A phenylalanine juts from a helix of the target, a bacterial plasmid stabilization protein, and the starting antibody Fv gathers its CDR-H1 loop around that ring.

Target sequence: MFQLIFTESYFKKEKTFLKKHNELTDKYKNILKLLELNPNHPSLKLHKLQGKFQDKYAISLTYSYRILLSFAVVENEILLIDIGNHEDVY

Starting Fv: VH: EVKLEESGGGLVQPGGSMKLSCVASGIFFSYLPMSWVRQSPEKGLEWVAEIEREAFGSATHYAASVKGRFTISRDDSKSSVYLQMNNLRPEDTGIYYCTTTQGSYGRINYWGQGTSLTVSS VL: DIVLTQSPASLAVSLGQRATISCRASESVEEYGVNLLNWFQQRPGQPPKLLIYAASKLASGVPARFSGSGSGTDFSLNIHPMEEDDTAMYFCQQILKLPFTFGGGTKLEIK

Folding the sequences together gives this model.
């Protein structure tokens, strides 16, 4: 199992996002459960990013929205970085 | 060191009201759901209420036995959770614990020391 | 509501021997292949302390002489070897769905 690491920066982005998209709250909770269990779960659609986001990953919340994350080098920890529209992900 | 400290318990007559408080320290309170669990000799451990973190709209949930009589609330600026208890019954007697679980699978769990409530005439 | 039935209600075990406590759920507590069942220890005058989460995983700082097993609806807490400090009440809890229910408890003491 993985431990999710929440920064104050991500907390603010998460709160803003879910205030705007409160209908996604239950889906978001389930995505976090799956991410803690197995980041390679097929429904997460985990994929490595390229370009300026090298060494970063994204998972799908919906068709339009993604969660940006990274893995700790030596531990089962996942740093949550950003949440929002996938147009900024490459 | 994480610490949860309850206060506000005591003796109250049936039909009365009481407000419990719990203050958290040593942890980032805004990321925590907060719960009240009570314990009595007759019923053992009984989950009472939960309030989700602000990002989830601070949604509240109640055991059927207290719904409509009890109100859970939180004040993140004070790292505090509250339980307003109205129309108290003898069956509400017990030790009330403030508790939280960090993560989805119960891995990290904190409890306060409890505050005693007695509902008796 | 998911009902958790613990057995036995009371158990006396000699020092160094094995104690086994059972918890049966009225329906499966499994989600995504994880059994959402916790075990707690409560010493007299203290709040419950988490021992086991996800049916079989040791909580931080818990000695390896505690172990959990089972799946679906049938679960066990095992203590081996039994030590004097293990005299306590033990509770199972499910966290699959609200209300998060507890077992009735098992009183464990030294024989």
């Amino acid at each position: 199992m993985f431990q999710l690491i929440f920064t104050e920066s991500y907390f603010k982005k998460e709160k803003t996002f879910l205030k705007k998209h409160n209908e996604l709250t239950d889906k978001y909770k389930n995505i976090l459960k799956l991410l803690e269990l197995n980041p390679n779960h097929p429904s997460l659609k985990l994929h490595k990013l390229q370009g300026k986001f090298q060494d970063k990953y994204a998972i799908s919340l919906t068709y339009s929205y993604r969660i940006l994350l990274s893995f700790a080098v030596v531990e089962n920890e996942i740093l949550l970085i950003d949440i929002g529209n996938h147009e900024d992900v490459y | 060191e994480v610490k949860l400290e309850e206060s506000g318990g005591g003796l109250v007559q049936p039909g009365g009201s009481m407000k419990l408080s719990c203050v958290a320290s040593g942890i980032f309170f805004s990321y925590l759901p907060m719960s009240w669990v009570r314990q009595s000799p007759e019923k053992g451990l009984e989950w009472v209420a939960e309030i989700e973190r602000e990002a989830f709209g601070s949604a509240t949930h109640y055991a059927a036995s207290v719904k409509g009589r009890f109100t859970i609330s939180r004040d993140d600026s004070k790292s505090s959770v509250y339980l307003q208890m109205n129309n108290l019954r003898p069956e509400d007697t017990g030790i009330y614990y403030c508790t939280t679980t960090q993560g989805s699978y119960g891995r990290i769990n904190y409890w306060g020391q409890g505050t005693s409530l007695t509902v008796s005439s | 509501d998911i009902v958790l039935t613990q057995s036995p209600a009371s158990l006396a075990v000699s020092l160094g021997q094995r104690a086994t406590i059972s918890c049966r759920a009225s329906e499966s507590v499994e989600e995504y292949g994880v059994n959402l069942l916790n075990w707690f220890q409560q010493r007299p005058g203290q709040p419950p302390k988490l021992l086991i989460y996800a049916a079989s995983k040791l909580a931080s700082g818990v000695p390896a002489r505690f172990s959990g097993s089972g799946s679906g609806t049938d679960f066990s807490l095992n203590i081996h070897p039994m030590e004097e400090d293990d005299t306590a009440m033990y509770f199972c809890q499910q966290i699959l769905k609200l209300p998060f229910t507890f077992g009735g408890g098992t009183k464990l003491e030294i024989k």

The structures and outcomes here are computed predictions about the interface, not measurements. Numbering is sequential along each chain. Mutations are all in the antibody, and the residues they contact are the target's. Each trial modifies the working design, the best so far.

Heavy-chain Ser104, in CDR-H3, lies against Lys33 and hydrogen-bonds to Glu36 through both backbone and side chain. How does Ser104Gly affect recognition?

Result: Predicted recognition suffers, and serine stays. Glycine keeps only the backbone bond, so the lost side chain probably contributes.

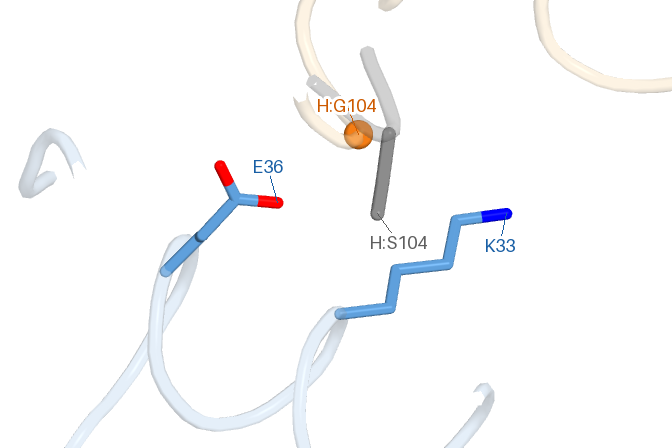
Heavy-chain Ser104Gly, with the old side chain gray, the new residue orange, and target Lys33 and Glu36 blue. Throughout, dashed lines are the polar contacts of just the one model drawn; some don't hold up in repeat predictions, and the text doesn't count them.

Heavy-chain Gly57, in CDR-H2, makes no lasting contact. Is binding lower or higher after Gly57Lys?

Result: Predicted binding is higher, and Lys57 joins the working design. It only grazes Lys19 and Asn22, while heavy-chain Tyr105 shifts from Lys33 to bond with the backbone of Phe2 and Gln3. The benefit may be indirect.

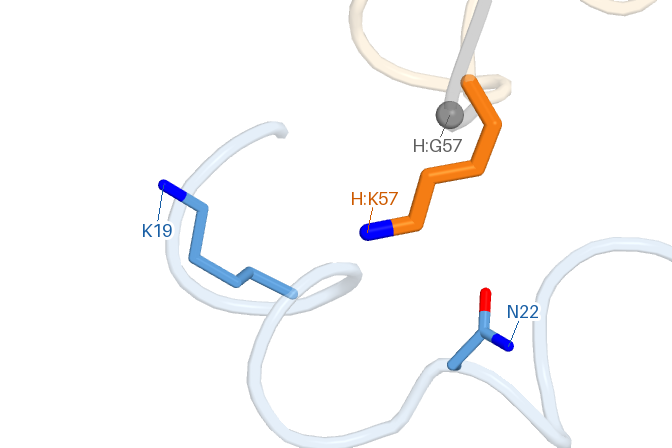
Heavy-chain Gly57Lys with target Lys19 and Asn22.

Heavy-chain Tyr31, in CDR-H1, meets Phe6 and Phe11; Phe56, in CDR-H2, rests against Leu18, Thr25, Tyr28 and Lys29; Ser104 meets Lys33 and Glu36. Would Tyr31Gln/Phe56Leu/Ser104Phe make the complex more or less stable?

Result: Less stable in the model, so the set is dropped. Gln31 trades packing against Phe6 for a bond to its backbone, Leu56 retains only Lys29, and Phe104 adds Leu32 but loses the side-chain bond to Glu36. Lost aromatic packing is plausible, though no mutation is isolated.

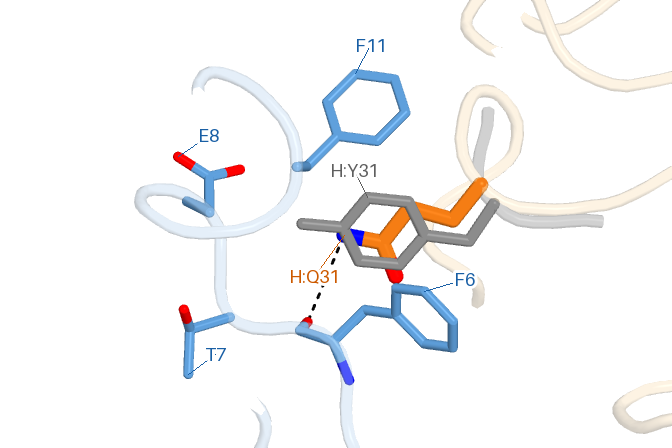
Heavy-chain Tyr31Gln with target Phe6, Thr7, Glu8 and Phe11.

Light-chain Val34, in CDR-L1, touches Met1 and Leu37. What does Val34Thr do to recognition?

Result: Predicted recognition is essentially the same, and valine stays. Threonine loses Met1 but keeps Leu37, perhaps because its branched shape resembles valine's.

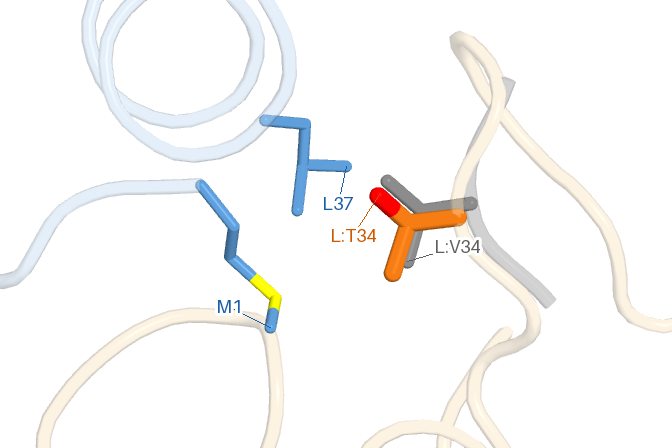
Light-chain Val34Thr with target Met1 and Leu37.

Heavy-chain Ala55, in CDR-H2, skims Glu14, Lys15 and Leu18. In CDR-H3, Gln102 grazes Gln3 and Leu4, while Tyr105 meets Met1, Phe2, Glu36 and Leu37 and bonds to the target's backbone. Is binding lower or higher after Ala55Pro/Gln102Ile/Tyr105Phe?

Result: Lower, by prediction, and none is kept. Pro55 presses against Phe11, Glu14 and Lys15, but Ile102 finds no steady partner. Phe105 lacks the hydroxyl and loses the bonds to Phe2 and Gln3, which may contribute.

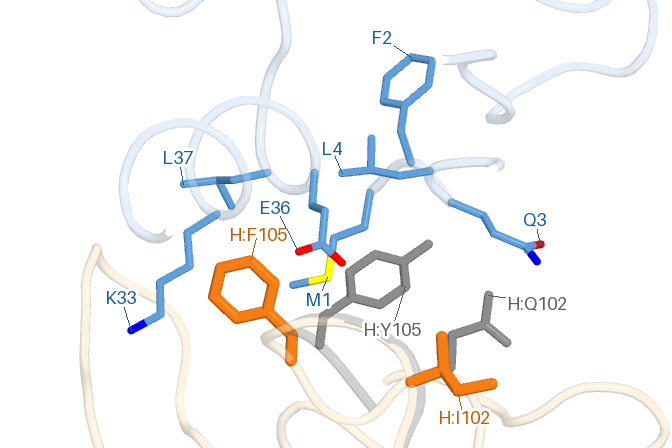
Heavy-chain Gln102Ile/Tyr105Phe with target Met1 through Leu4, Lys33, Glu36 and Leu37.

Heavy-chain Ala55 still sits loosely by Glu14, Lys15 and Leu18. How does Ala55Val affect recognition?

Result: Modelled recognition looks essentially unchanged, and alanine stays. Valine fits against Lys15 and Leu18, but heavy-chain Glu54 loses its salt bridge to Lys15, possibly cancelling the gain.

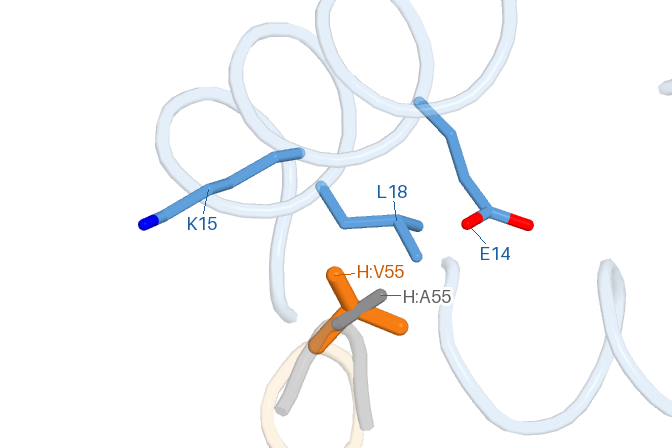
Heavy-chain Ala55Val with target Glu14, Lys15 and Leu18.

In CDR-L1, light-chain Glu31 forms a salt bridge with Lys33, and Tyr32 contacts Leu34 and Leu37. Light-chain Leu96, in CDR-L3, brushes Lys33. Would Glu31Arg/Tyr32Phe/Leu96Tyr make the complex more or less stable?

Result: Less stable, as computed, so the set is discarded. Phe32 keeps both leucines and Tyr96 has no lasting contact. Arg31 reaches Leu37 but puts positive charge beside Lys33, making repulsion the likeliest cause.

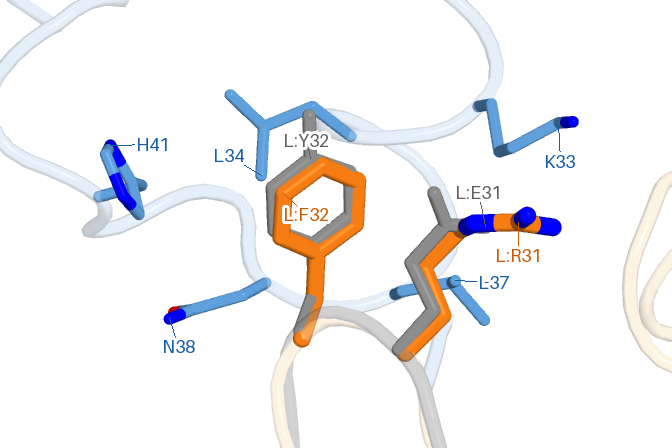
Light-chain Glu31Arg/Tyr32Phe with target Lys33, Leu34 and Leu37.

Heavy-chain Tyr31 lies against Phe6 and Phe11, heavy-chain Arg53 in CDR-H2 pairs with Glu14, and light-chain Glu31 pairs with Lys33. Is binding lower or higher after heavy-chain Tyr31Trp/Arg53His with light-chain Glu31Ile?

Result: Predicted binding is far lower, and the working design stands. Trp31 extends to Thr7 and Glu8, and His53 meets Phe11, but both salt bridges vanish. Added ring contact apparently cannot compensate.

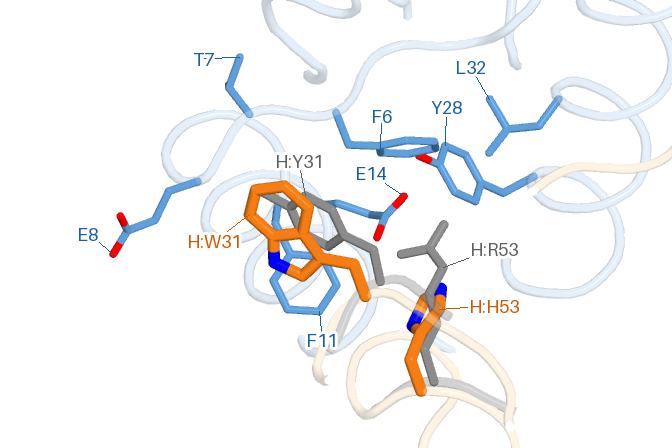
Heavy-chain Tyr31Trp/Arg53His with target Phe6, Thr7, Glu8, Phe11 and Glu14.

Heavy-chain Glu52, in CDR-H2, forms a salt bridge with Lys29. Would Glu52Thr make the complex more or less stable?

Result: About equally stable in the model, and glutamate stays. Threonine makes no steady contact, suggesting that this bridge adds little, perhaps because pairing charges costs them hydration.

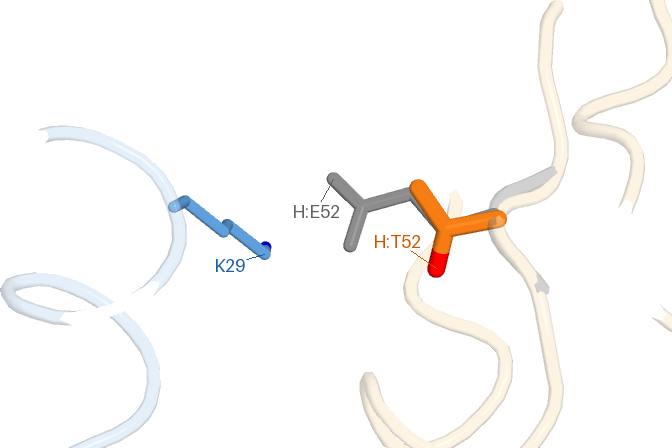
Heavy-chain Glu52Thr with target Lys29.

Heavy-chain Tyr31 contacts Phe6 and Phe11, Arg53 pairs with Glu14, and Tyr105 spans the target's N-terminus, Glu36 and Leu37. What happens to recognition with Tyr31Val/Arg53Tyr/Tyr105Leu?

Result: Predicted recognition suffers greatly, and none is kept. Val31 loses Phe6, Tyr53 meets Phe11 but replaces the salt bridge with a hydrogen bond, and Leu105 loses Phe2 and Gln3. These losses probably accumulate.

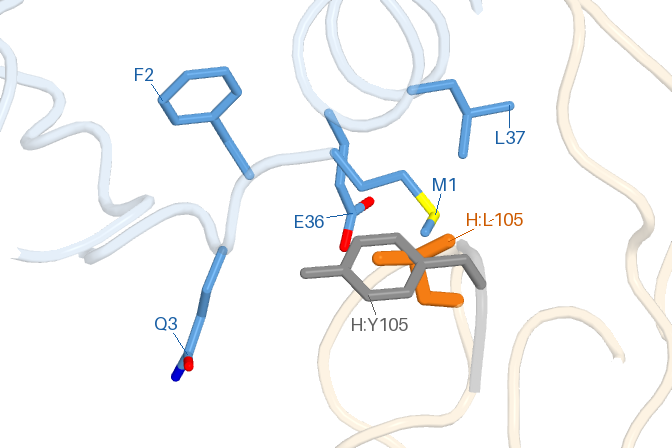
Heavy-chain Tyr105Leu with target Met1, Phe2, Gln3, Glu36 and Leu37.

Heavy-chain Gly103, in CDR-H3, just reaches Glu36. Is binding lower or higher after Gly103Leu?

Result: Computed binding is lower, so glycine stays. Leucine finds no steady partner, heavy-chain Ser104 loses Lys33 and its backbone bond to Glu36, and heavy-chain Tyr31 loses Phe6. The loop may need glycine's small size or flexibility.

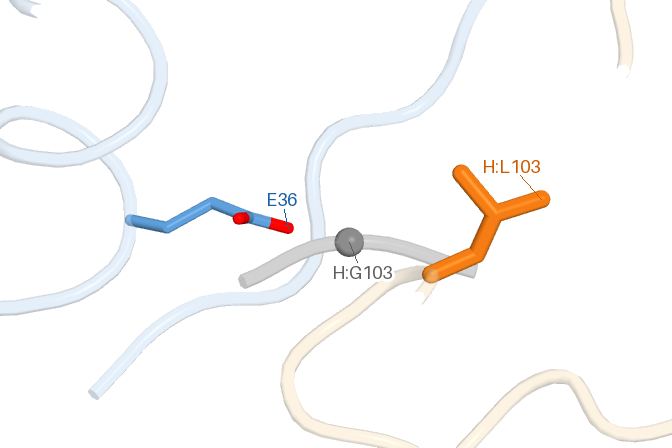
Heavy-chain Gly103Leu with target Glu36.

Heavy-chain Tyr31 meets Phe6 and Phe11; Phe56 contacts Leu18, Thr25, Tyr28 and Lys29; Arg107, in CDR-H3, brushes Gln3. Would Tyr31Arg/Phe56Ile/Arg107Thr make the complex more or less stable?

Result: Less stable, by prediction, and the set is dropped. Arg31 gains a salt bridge to Glu8 and Thr107 grazes Met1, but Ile56 keeps only Lys29. This echoes leucine and suggests, without proving, that the ring at 56 matters.

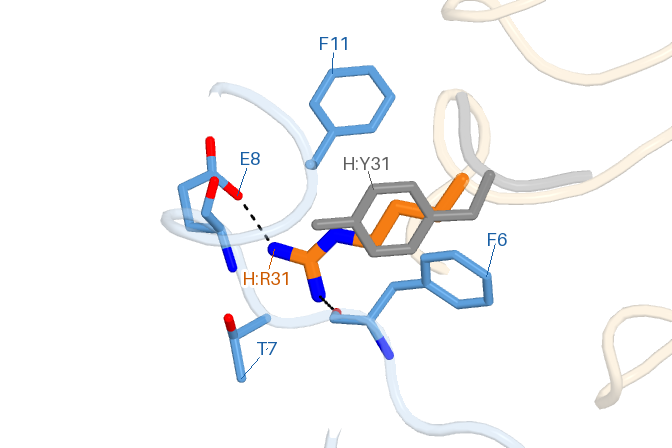
Heavy-chain Tyr31Arg with target Phe6, Thr7, Glu8 and Phe11.

Heavy-chain Ala55 lightly contacts Glu14, Lys15 and Leu18. How does Ala55Arg affect recognition?

Result: Predicted recognition suffers greatly, and alanine stays. The complex cannot be modelled reliably, so contacts offer no explanation. Arginine may be too long here, or repelled by Lys15.

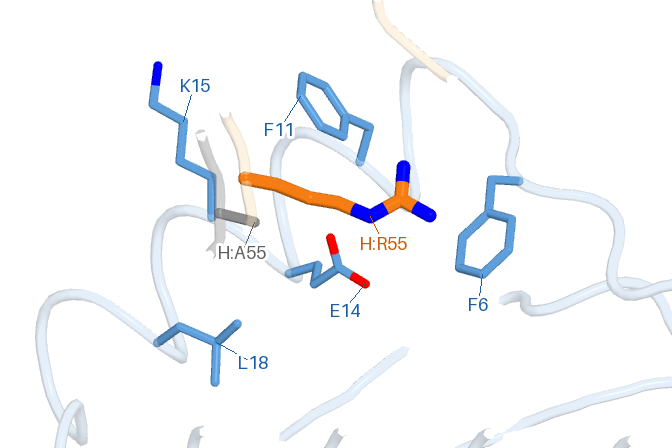
Heavy-chain Ala55Arg with target Phe11, Glu14, Lys15 and Leu18.

Heavy-chain Ser30, in CDR-H1, touches Phe11; Ala55 skims Glu14, Lys15 and Leu18; Ser104 meets Lys33 and Glu36. Is binding lower or higher after Ser30Ala/Ala55Val/Ser104Trp?

Result: Predicted binding is higher, and all three enter the working design. Ala30 keeps Phe11, and Val55 meets Lys15 and Leu18. Trp104 spreads over Lys29, Leu32, Lys33 and Glu36, preserving the backbone bond. Its broad ring suits leucine and the lysines' hydrocarbon stems. Since Ala55Val alone changes little, tryptophan is a plausible contributor, but it is not tested separately.

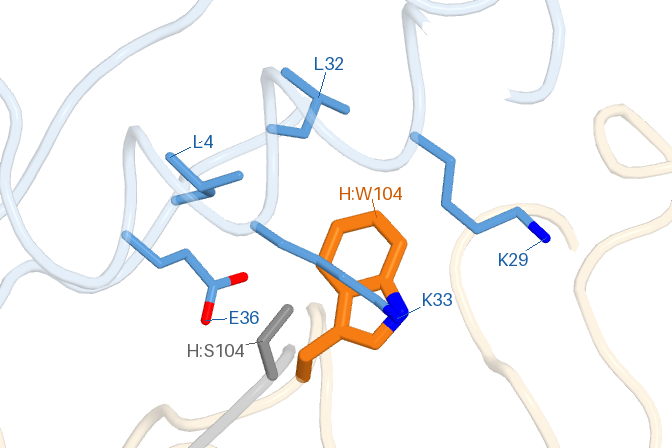
Heavy-chain Ser104Trp with target Lys29, Leu32, Lys33 and Glu36.

Heavy-chain Tyr105 now contacts Met1, Lys33, Glu36 and Leu37. Light-chain Leu36, in CDR-L1, grazes Leu37, and Lys57, in CDR-L2, meets Met1. Would heavy-chain Tyr105Arg with light-chain Leu36Tyr/Lys57Tyr make the complex more or less stable?

Result: Far less stable, as computed, and none is kept. No reliable arrangement emerges, so the cause is uncertain. Positive charge near Lys33 and crowding by the new rings are both possible.

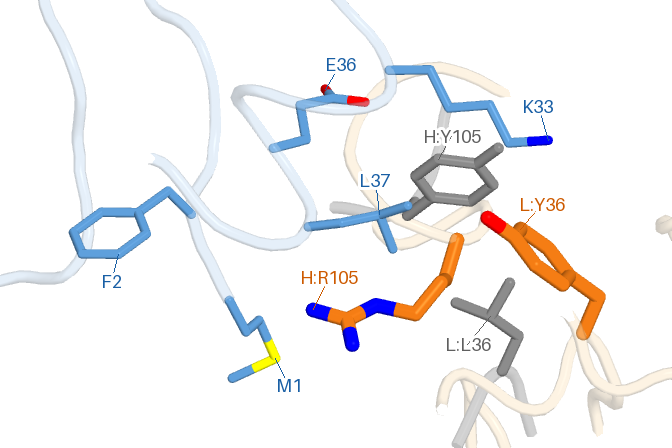
Heavy-chain Tyr105Arg and light-chain Leu36Tyr with target Met1, Lys33, Glu36 and Leu37.

The best design overall carries heavy-chain Ser30Ala/Ala55Val/Gly57Lys/Ser104Trp and the original light chain. Its interface is confidently modelled, and it is predicted to bind better than the start.

Final Fv: VH: EVKLEESGGGLVQPGGSMKLSCVASGIFFAYLPMSWVRQSPEKGLEWVAEIEREVFKSATHYAASVKGRFTISRDDSKSSVYLQMNNLRPEDTGIYYCTTTQGWYGRINYWGQGTSLTVSS VL: DIVLTQSPASLAVSLGQRATISCRASESVEEYGVNLLNWFQQRPGQPPKLLIYAASKLASGVPARFSGSGSGTDFSLNIHPMEEDDTAMYFCQQILKLPFTFGGGTKLEIK

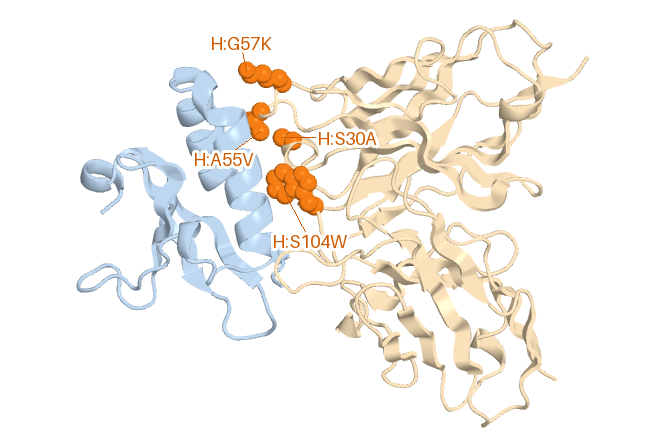
The final complex, with the target pale blue, the antibody pale orange and the mutated side chains as orange spheres.

What, then, does this target want? The predictions favor aromatic cover over its helices: heavy-chain Phe28 and Tyr31 around Phe11, Phe56 against Tyr28 and Lys29, Trp104 over Leu32 and Lys33, and Tyr105 with light-chain Tyr32 around Leu37. They also favor opposite charges, with heavy-chain Arg53 facing Glu14 and light-chain Glu31 near Lys33, although that second bridge is absent from the final model. These preferences rest on contacts and combined mutations.

Single mutations favor lysine at heavy-chain 57 and glycine at 103, allow alanine or valine at 55, and tolerate threonine at heavy-chain 52 and light-chain 34. The predictions argue against arginine at heavy-chain 55, leucine at 103, glycine at 104, and combinations that strip away interface rings or put positive charge beside target Lys33.